The surface this antibody covers is built around an acidic helix with exposed hydrophobic side chains, flanked by a loop, a short second helix and neighbouring strands. It belongs to a virulence factor domain-containing protein from Kouleothrix, and the sequence may represent just one domain.

Target: MASYQIMYWADIPVQVRAKGAGGRAKALLPERFQEAVDLAAMSVGWIGSDEYTNAYHWGSEQERDGTAQEVVDAVVAEIEAQHPRVDWRATVNTIRAATETGG

Starting Fv: VH: EVQLVESGGVLVKPGGSLKLSCAASGFNFELHFMSWVRQTPEKRLEWVATINPFGNKSYYTDDVKGRFTVSRDNARNNLFLQMSHLRSEDTGIYYCSRLLFLLGMTFWGRGTTLTVSS VL: DIQMTQSPTSLSVSVGETVTITCRISENVSQPLAWYQQKEGKSPQLLVYAADNLADGVPSRFSGSGSGTQYSLKINSLQSEDFGNYYCQHLYSLPLTFGGGTKVEIK

Predicted structure:
């Protein structure tokens, strides 16, 4: 049994961490996720600004059977399978909708 | 197998001009920010310029604004640095690099050496 | 501009010793802090990203740590291939400033 969290930039997953049986573990998602973050950030004008950094956050704690390393590996594999491509344009649309409501 | 190969570095007199090139392969060049980083003779690393994937927005360290222009040709996977009004302080090894903002300069080329001396 | 102070400027050490290099930053940066290794005659290579994550293929004797204004790179049981120059870099804002470097050389 281990607890885990997914780090997101906006709604794009980027990292998984876990703790529990076997200690602590973490892994970065494949590079295409970071590529998607930077493309989305470019499109909304956040490169080089506080908004870019502030968009990173840890999601809720969740639990799963296995050691910390087994849980990280499983969660990373599931996220990869759910995202054969990362839809960063959808992320951009969500960000623009949220920021445009103030204008 | 990512490869970045810089070229064009030579000896140039102060006030001169030069264009550096970087040939990229092994990744989707058009999806990435690309940067130029130089290493001084004292072994300091200095960020010089960055260009966005589309090639329509560029960022420069203050020292080079108005003198250097970064550009890219996504059809041929090339990055360029056009330099003018060169100074002795521009002497160094110029590296082409791929940038991912959370990770840093993820790949570096071999570098090309520019010497600015009278 | 964010200023980066890297220390020490140089270290003279023997194989098997533990090395710590420190990077102090004039402002609180968050995660985008990288470390690079440059061996003699070679290009720099990414070693650590986001303060404490090892790049692919980097031996576990390397570790990064820190937050806020102070970050460290540690090399446990230094090996002969680890001699060279080490640099920190922030990627929090433009300009993307590097530390002044640390030369790690054989005693």
């Amino acid at each position: 049994m281990a607890s885990y969290q997914i780090m997101y930039w906006a709604d794009i997953p980027v990292q998984v961490r876990a703790k529990g049986a076997g200690g602590r573990a973490k892994a970065l998602l494949p590079e295409r996720f970071q590529e998607a973050v930077d493309l989305a950030a470019m499109s909304v004008g956040w490169i080089g600004s506080d908004e870019y950094t502030n968009a990173y956050h840890w999601g809720s704690e969740q639990e799963r059977d296995g050691t910390a390393q087994e849980v990280v590996d499983a969660v990373v594999a599931e996220i990869e399978a759910q995202h054969p491509r990362v839809d960063w344009r959808a992320t951009v649309n969500t960000i623009r909708a949220a920021t445009e409501t103030g204008g | 197998e990512v490869q970045l190969v810089e070229s064009g570095g030579v000896l140039v007199k102060p006030g001169g001009s030069l264009k550096l090139s970087c040939a990229a392969s092994g990744f989707n060049f058009e999806l990435h920010f690309m940067s130029w980083v130089r290493q001084t003779p004292e072994k300091r690393l200095e960020w010089v310029a960055t260009i966005n994937p589309f090639g329509n927005k560029s960022y420069y360290t203050d020292d080079v604004k108005g003198r250097f222009t970064v550009s890219r040709d996504n059809a041929r996977n090339n990055l360029f640095l056009q330099m003018s009004h060169l100074r002795s302080e521009d002497t160094g090894i110029y590296y082409c690099s791929r940038l991912l903002f959370l990770l840093g300069m993820t790949f570096w080329g071999r570098g090309t050496t520019l010497t600015v001396s009278s | 501009d964010i200023q980066m102070t890297q220390s020490p400027t140089s270290l003279s050490v023997s194989v098997g010793e533990t090395v710590t290099i420190t990077c102090r930053i004039s402002e609180n940066v968050s995660q985008p802090l990288a470390w690079y290794q440059q061996k003699e005659g070679k290009s720099p290579q990414l070693l650590v990203y986001a303060a404490d994550n090892l790049a692919d293929g980097v031996p576990s004797r390397f570790s990064g740590s820190g937050s806020g204004t102070q970050y460290s790179l540690k090399i446990n049981s230094l090996q002969s291939e680890d001699f060279g120059n080490y640099y920190c870099q922030h990627l929090y804002s433009l300009p993307l400033t590097f530390g002044g470097g640390t030369k790690v050389e054989i005693k």

The structures and outcomes here are all model-based predictions, untested by experiment. Antibody residues are marked HC or LC for heavy or light chain, and unmarked residues belong to the target. Numbering is sequential along each chain. Every mutant is made from, and compared with, the best design so far, which we call the reference.

## Mutant 1: HC Phe54

In CDR-H2, HC phenylalanine 54, which rests against Met42 of the acidic helix, goes to tryptophan. This mutant is predicted to underperform the reference in binding the target. The indole still meets Met42 but finds no new partner, so its extra bulk probably has to be accommodated for no return.

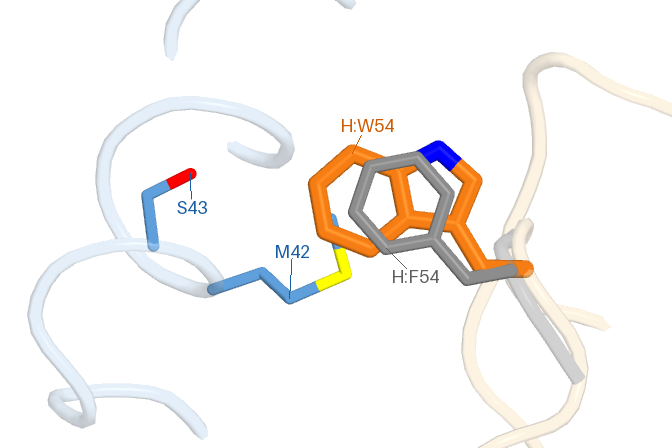
HC phenylalanine 54 to tryptophan near Met42 and Ser43, with the old side chain gray, the new one orange and target residues blue. Only one of the repeated predictions is pictured each time, with dashes for its possible hydrogen bonds; a bond that most other predictions lack is treated as absent in the text.

## Mutant 2: LC Ser30

Changing LC serine 30 to glycine removes a CDR-L1 side chain that only grazes Thr53. With this mutation, predicted binding appears essentially unaffected, and the reference stays. Glycine makes no lasting contact, which suggests the serine contributes little.

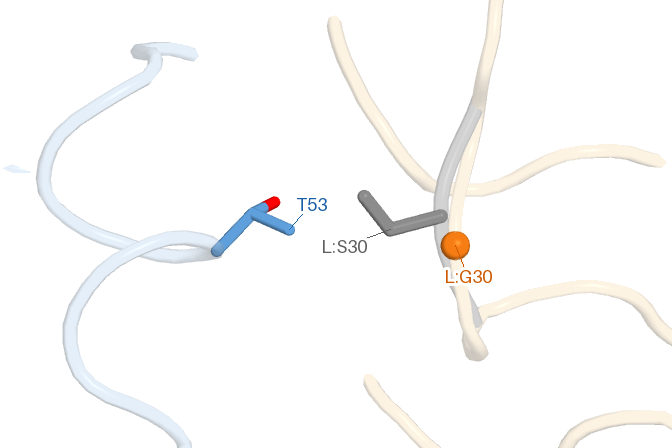
LC serine 30 to glycine, shown with Thr53.

## Mutant 3: HC Phe101

Next is HC phenylalanine 101 to threonine, in CDR-H3. The phenylalanine lies against Asp38, Ile47 and Tyr52, and its backbone hydrogen-bonds to Asp38. Following the mutation, the modelled complex is far less stable. The antibody cannot be placed reliably, plausibly because a small polar side chain cannot fill the space between these residues.

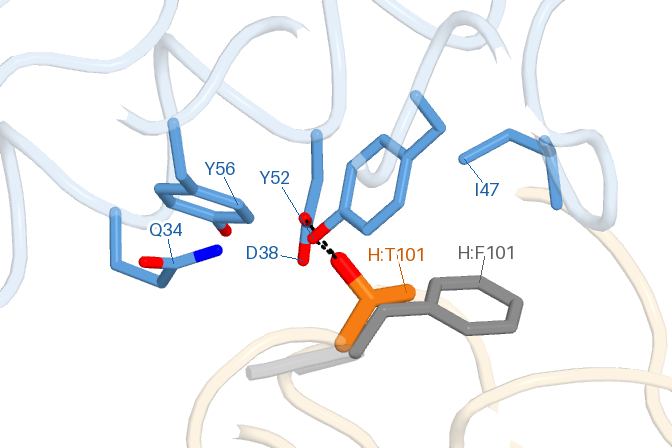
HC phenylalanine 101 to threonine among Gln34, Asp38, Ile47, Tyr52 and Tyr56.

## Mutant 4: HC Arg98

HC arginine 98 to asparagine replaces a residue at the base of CDR-H3 that forms a salt bridge with Glu31. The mutant is expected to bind less well than the reference. Its binding geometry is uncertain, but a short, neutral amide would lack both the reach and the charge for that bridge.

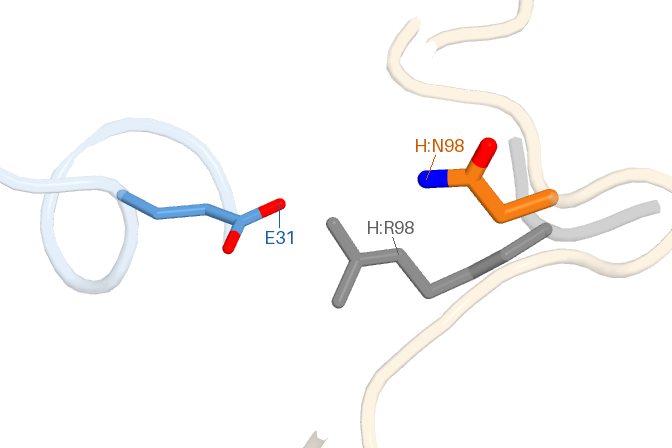
HC arginine 98 to asparagine, shown with Glu31.

## Mutant 5: HC Leu103

HC leucine 103 to valine shortens a CDR-H3 side chain that sits against Leu28, on a target strand. In its presence, predicted binding is greatly diminished. No dependable arrangement emerges; valine may fall short of Leu28, or its branching near the backbone may disturb the loop.

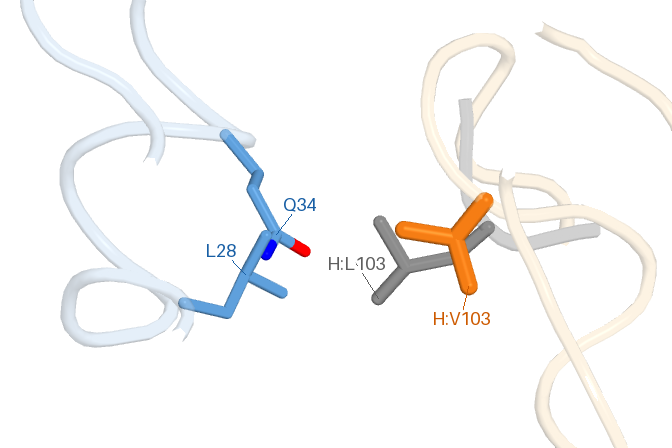
HC leucine 103 to valine near Leu28 and Gln34.

## Mutant 6: HC Leu99

HC leucine 99 to arginine alters a CDR-H3 residue that just brushes Asp38. The resulting complex is computed to be much less stable, and its orientation is unclear. So slight a contact does not explain the loss. The leucine may instead support the loop's shape.

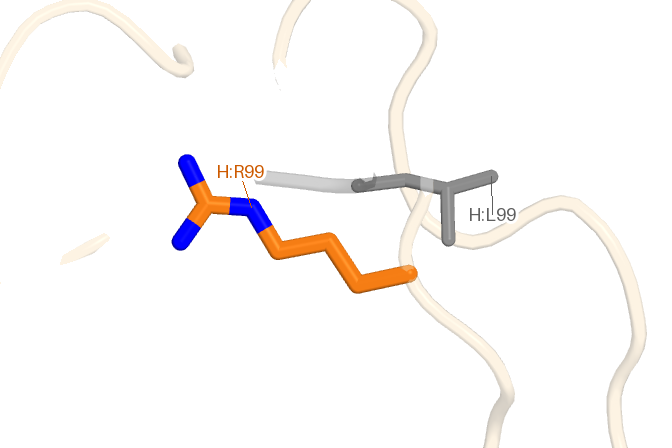
HC leucine 99 to arginine, with no target residue close enough to draw.

## Mutant 7: HC Pro53

Back in CDR-H2, HC proline 53, nestled against Leu39 and Met42, goes to leucine. This antibody is predicted to fall far behind the reference. The model settles on no convincing complex, perhaps because the loop approaches the helix too closely to admit a larger side chain.

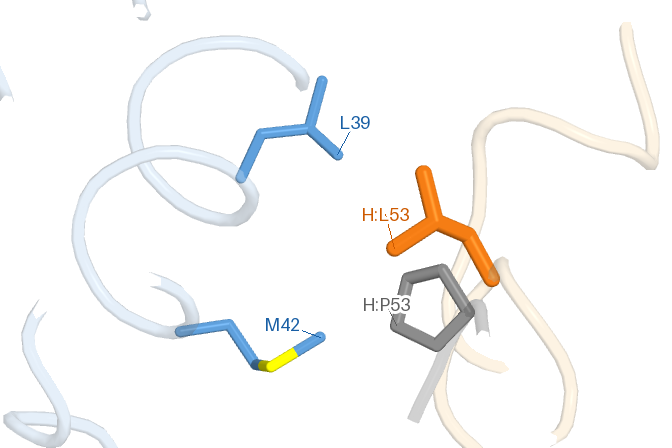
HC proline 53 to leucine beside Leu39 and Met42.

## Mutant 8: HC Leu102

HC leucine 102 to arginine changes a CDR-H3 residue that touches Gln34 and Tyr56. With it, predicted binding is greatly enhanced, and this mutant becomes the reference.

The arginine keeps Tyr56, reaches Met7 and hydrogen-bonds to Gln15, while LC Gln31 loses its own contact with Met7. Arginine probably suits this site because its long aliphatic stem can lie along hydrophobic groups while its tip finds a polar partner on the strands.

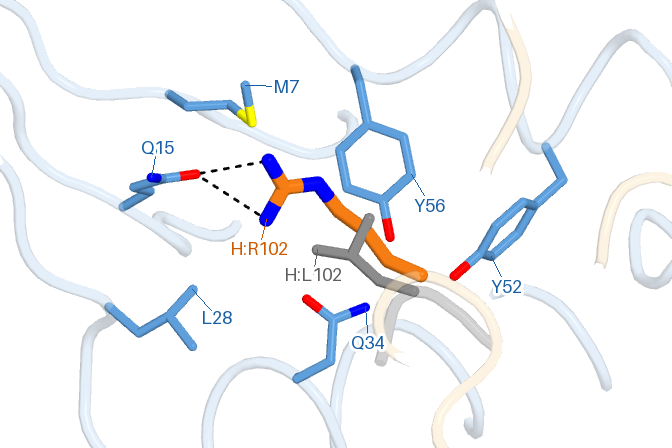
HC leucine 102 to arginine among Met7, Gln15, Leu28, Gln34, Tyr52 and Tyr56.

## Mutant 9: HC Pro53 and LC Tyr49

This mutant combines HC proline 53 to alanine with LC tyrosine 49 to arginine. The proline touches Leu39 and Met42, and the framework tyrosine covers Leu28. The modelled complex is about equally stable, so neither mutation is kept.

Alanine only skims the helix, and arginine retains Leu28. Hydrogen bonds from LC Asn53 to Gln15 and Lys26 disappear, as does that from LC Tyr92 to Asp50. Meanwhile HC Leu100 gains contact with Glu31, LC Asp52 with Lys26, and LC Asn53 with Leu28. These shifts may offset one another, and the mutations cannot be judged separately.

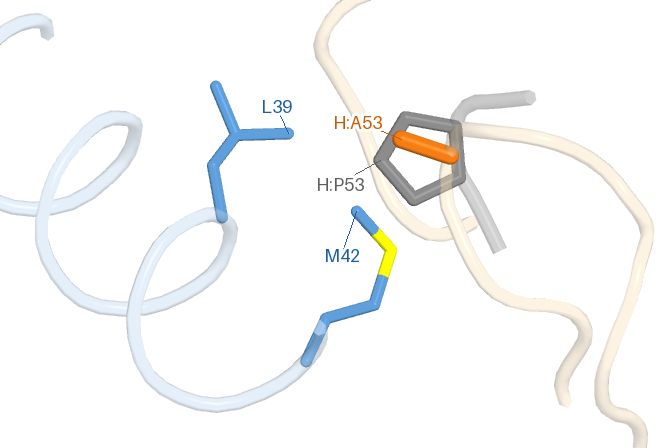
HC proline 53 to alanine, shown with Leu39 and Met42.

## Mutant 10: HC Leu31 and HC Phe54

HC leucine 31 to isoleucine, in CDR-H1, accompanies HC phenylalanine 54 to serine. The old side chains touch Glu35 and Met42, respectively. The pair is predicted to underperform the reference by a wide margin.

Isoleucine keeps Glu35, but serine has no stable partner, and HC Leu103 loses Leu28. Uncovering Met42 is a plausible cause, although either mutation could contribute.

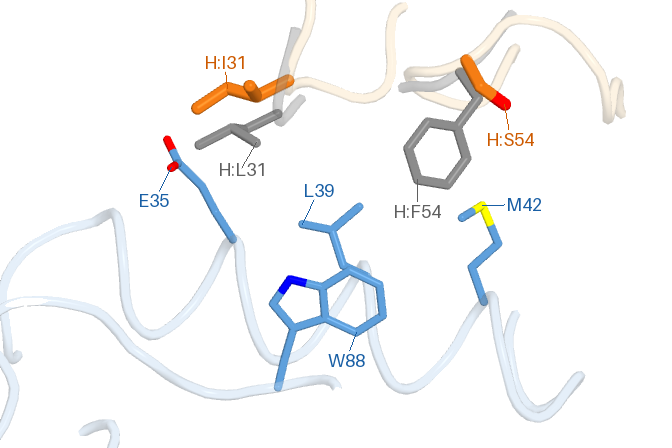
HC leucine 31 to isoleucine and HC phenylalanine 54 to serine near Glu35, Leu39, Met42 and Trp88.

## Mutant 11: HC Pro53

HC proline 53 to tryptophan puts a large aromatic at the position facing Leu39 and Met42. In its presence, predicted binding drops steeply.

Tryptophan touches both residues and reaches Trp88, yet HC Arg102 loses Met7. The added bulk may shift the whole antibody. Together with the leucine and alanine mutants, this suggests that there is room here only for something small.

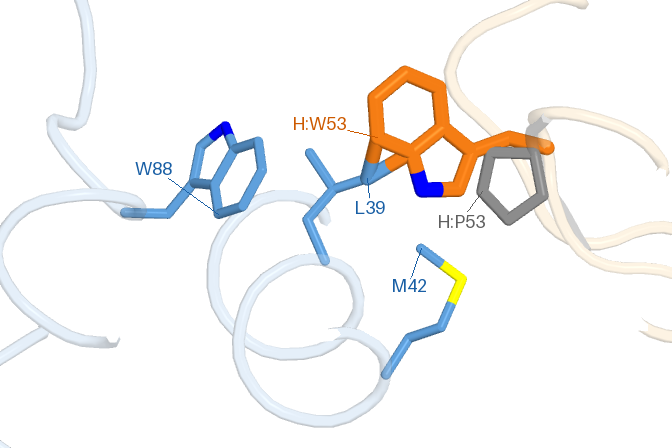
HC proline 53 to tryptophan beside Leu39, Met42 and Trp88.

## Mutant 12: HC Phe33

HC phenylalanine 33 to glycine removes a CDR-H1 ring that spans Asp38, Met42 and Ile47. Following this mutation, the computed complex is less stable.

The glycine backbone hydrogen-bonds to Glu35, and its neighbours rearrange: HC Phe101 picks up Met42, HC Phe54 trades Met42 for Trp88, and HC Leu100 meets Glu31. Apparently these adjustments do not replace the ring's hydrophobic cover.

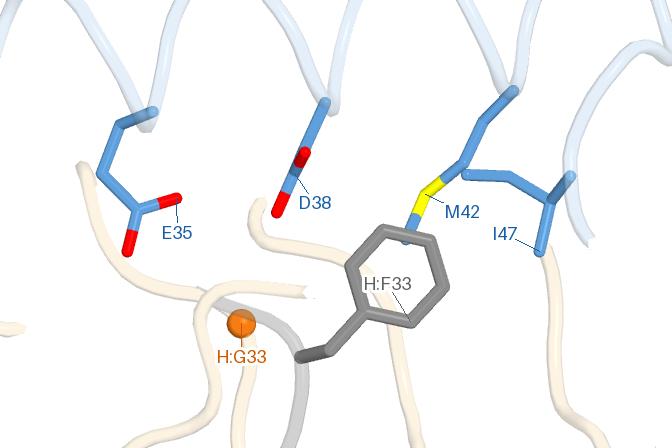
HC phenylalanine 33 to glycine near Glu35, Asp38, Met42 and Ile47.

## Mutant 13: HC Leu103

HC leucine 103, which now touches both Leu28 and Gln34, goes to tyrosine. This mutant is expected to bind far less well than the reference. Tyrosine retains the same partners, so the contacts alone offer no explanation. Since the smaller valine also fares badly, the site probably favors leucine's particular size and shape.

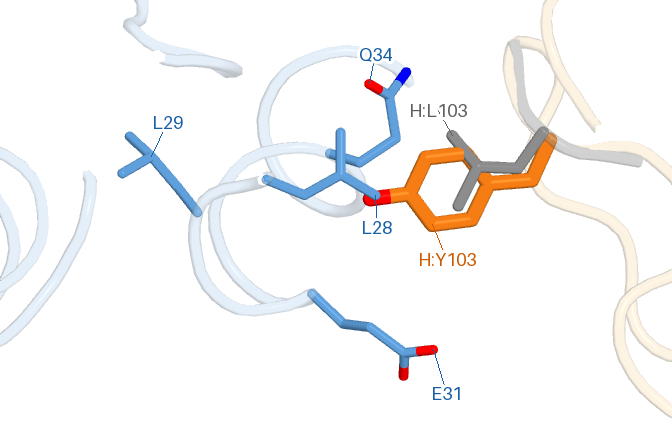
HC leucine 103 to tyrosine among Leu28, Leu29, Glu31 and Gln34.

## Mutant 14: HC Leu100

HC leucine 100 to arginine replaces a CDR-H3 side chain lying along Gln34 and Glu35. Predicted binding appears sharply diminished, with no well-defined complex. Despite the acids nearby, this position may need a compact nonpolar group fitted against the helix, leaving arginine too little space.

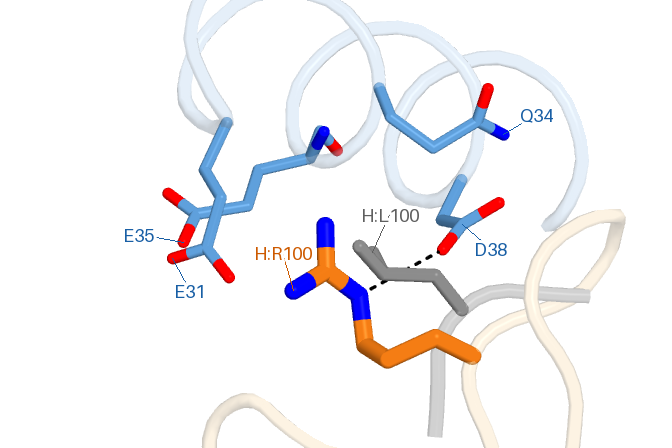
HC leucine 100 to arginine near Glu31, Gln34, Glu35 and Asp38.

## Mutant 15: HC His32

In CDR-H1, HC histidine 32, which touches and hydrogen-bonds to Glu35, goes to asparagine. The modelled complex is more stable, and this mutant becomes the reference.

Asparagine preserves both interactions, and HC Arg98 gains a salt bridge to Glu35. The smaller amide may give the arginine better access to that carboxylate.

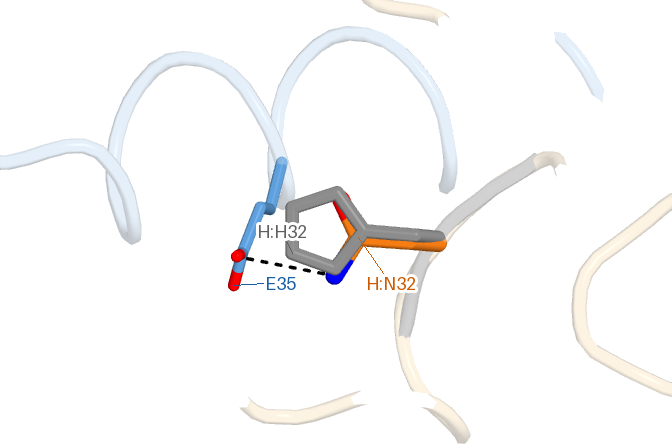
HC histidine 32 to asparagine, shown with Glu35.

## Mutant 16: HC Asn28 and HC Phe33

HC asparagine 28 to serine comes with HC phenylalanine 33 to tyrosine, both in CDR-H1. The asparagine lightly touches Glu35, while the phenylalanine contacts Asp38, Met42 and Ile47. This mutant is predicted to outperform the reference, and both mutations carry forward.

Serine makes no persistent contact, and tyrosine keeps Met42 and Ile47 but not Asp38. HC Leu31 gains Leu39, while HC Arg102 loses a backbone hydrogen bond to Tyr52. The loop may sit better against the helix, but the contacts do not clearly explain the gain, and neither mutation can take sole credit.

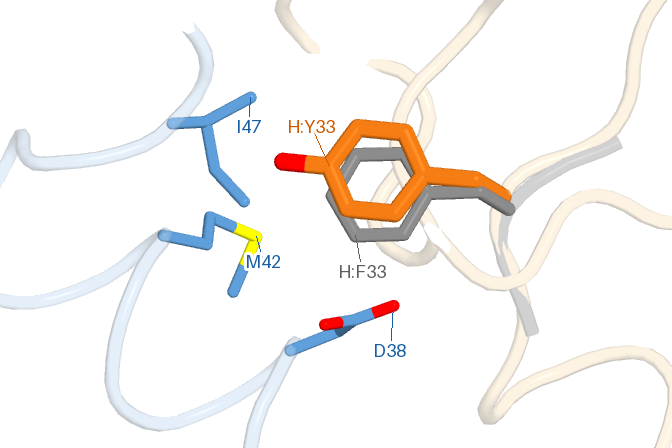
HC phenylalanine 33 to tyrosine beside Asp38, Met42 and Ile47.

## Mutant 17: HC Phe101 and HC Arg102

HC phenylalanine 101 to leucine is paired with HC arginine 102 to leucine. The phenylalanine engages Asp38, Ile47 and Tyr52; the arginine touches Met7, Gln34 and Tyr56 and hydrogen-bonds to Gln15. With both mutations, predicted binding is greatly diminished, and the reference stays.

The antibody's placement becomes uncertain. Undoing the arginine substitution probably accounts for some of the loss, so the cost of removing the aromatic ring cannot be isolated.

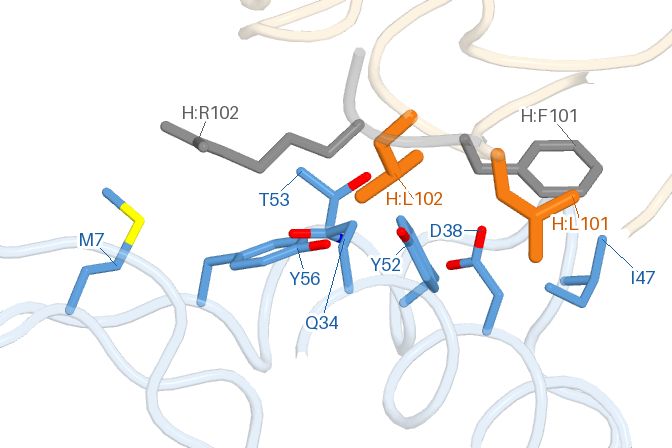
HC phenylalanine 101 and HC arginine 102, each to leucine, overlaid on the reference complex with Met7, Gln34, Asp38, Ile47, Tyr52, Thr53 and Tyr56.

## What the target favors

The best design is mutant 16, which has a confidently modelled interface and is predicted to bind far better than the starting antibody. It carries HC asparagine 28 to serine, histidine 32 to asparagine, phenylalanine 33 to tyrosine and leucine 102 to arginine, with the light chain unchanged.

Final Fv: VH: EVQLVESGGVLVKPGGSLKLSCAASGFSFELNYMSWVRQTPEKRLEWVATINPFGNKSYYTDDVKGRFTVSRDNARNNLFLQMSHLRSEDTGIYYCSRLLFRLGMTFWGRGTTLTVSS VL: DIQMTQSPTSLSVSVGETVTITCRISENVSQPLAWYQQKEGKSPQLLVYAADNLADGVPSRFSGSGSGTQYSLKINSLQSEDFGNYYCQHLYSLPLTFGGGTKVEIK

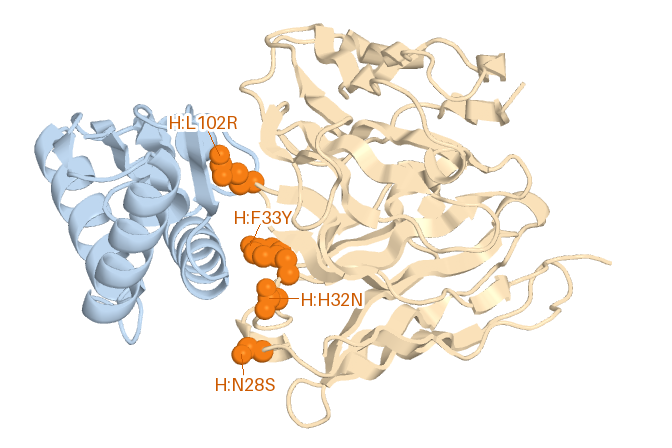
The final complex, with the target pale blue, the antibody pale orange and the mutated side chains as orange spheres.

The predictions favor an interface centred on CDR-H3. It needs a ring at HC 101 against Ile47 and Tyr52, leucines at HC 100 and 103 against the helix and Leu28, and arginine at HC 102 reaching Met7, Gln15 and Tyr56. The acidic Glu31 and Glu35 are best met by HC Arg98, with a small hydrogen-bonding amide at HC 32.

Around Leu39, Met42 and Ile47, the models prefer an aromatic at HC 33, a compact residue at HC 53 and phenylalanine at HC 54. The light chain adds cover for Leu28 and hydrogen bonds to Gln15, Lys26 and Asp50, though these bonds appear more exchangeable.

The changes to avoid, on these predictions, are adding bulk at HC 53 or 54, resizing HC Leu103, and removing the rings at HC 33 or 101. Nor does the target's acidity justify positive charge everywhere: arginine is favored at HC 98 and 102, where it reaches specific partners, and strongly disfavored at HC 99 and 100.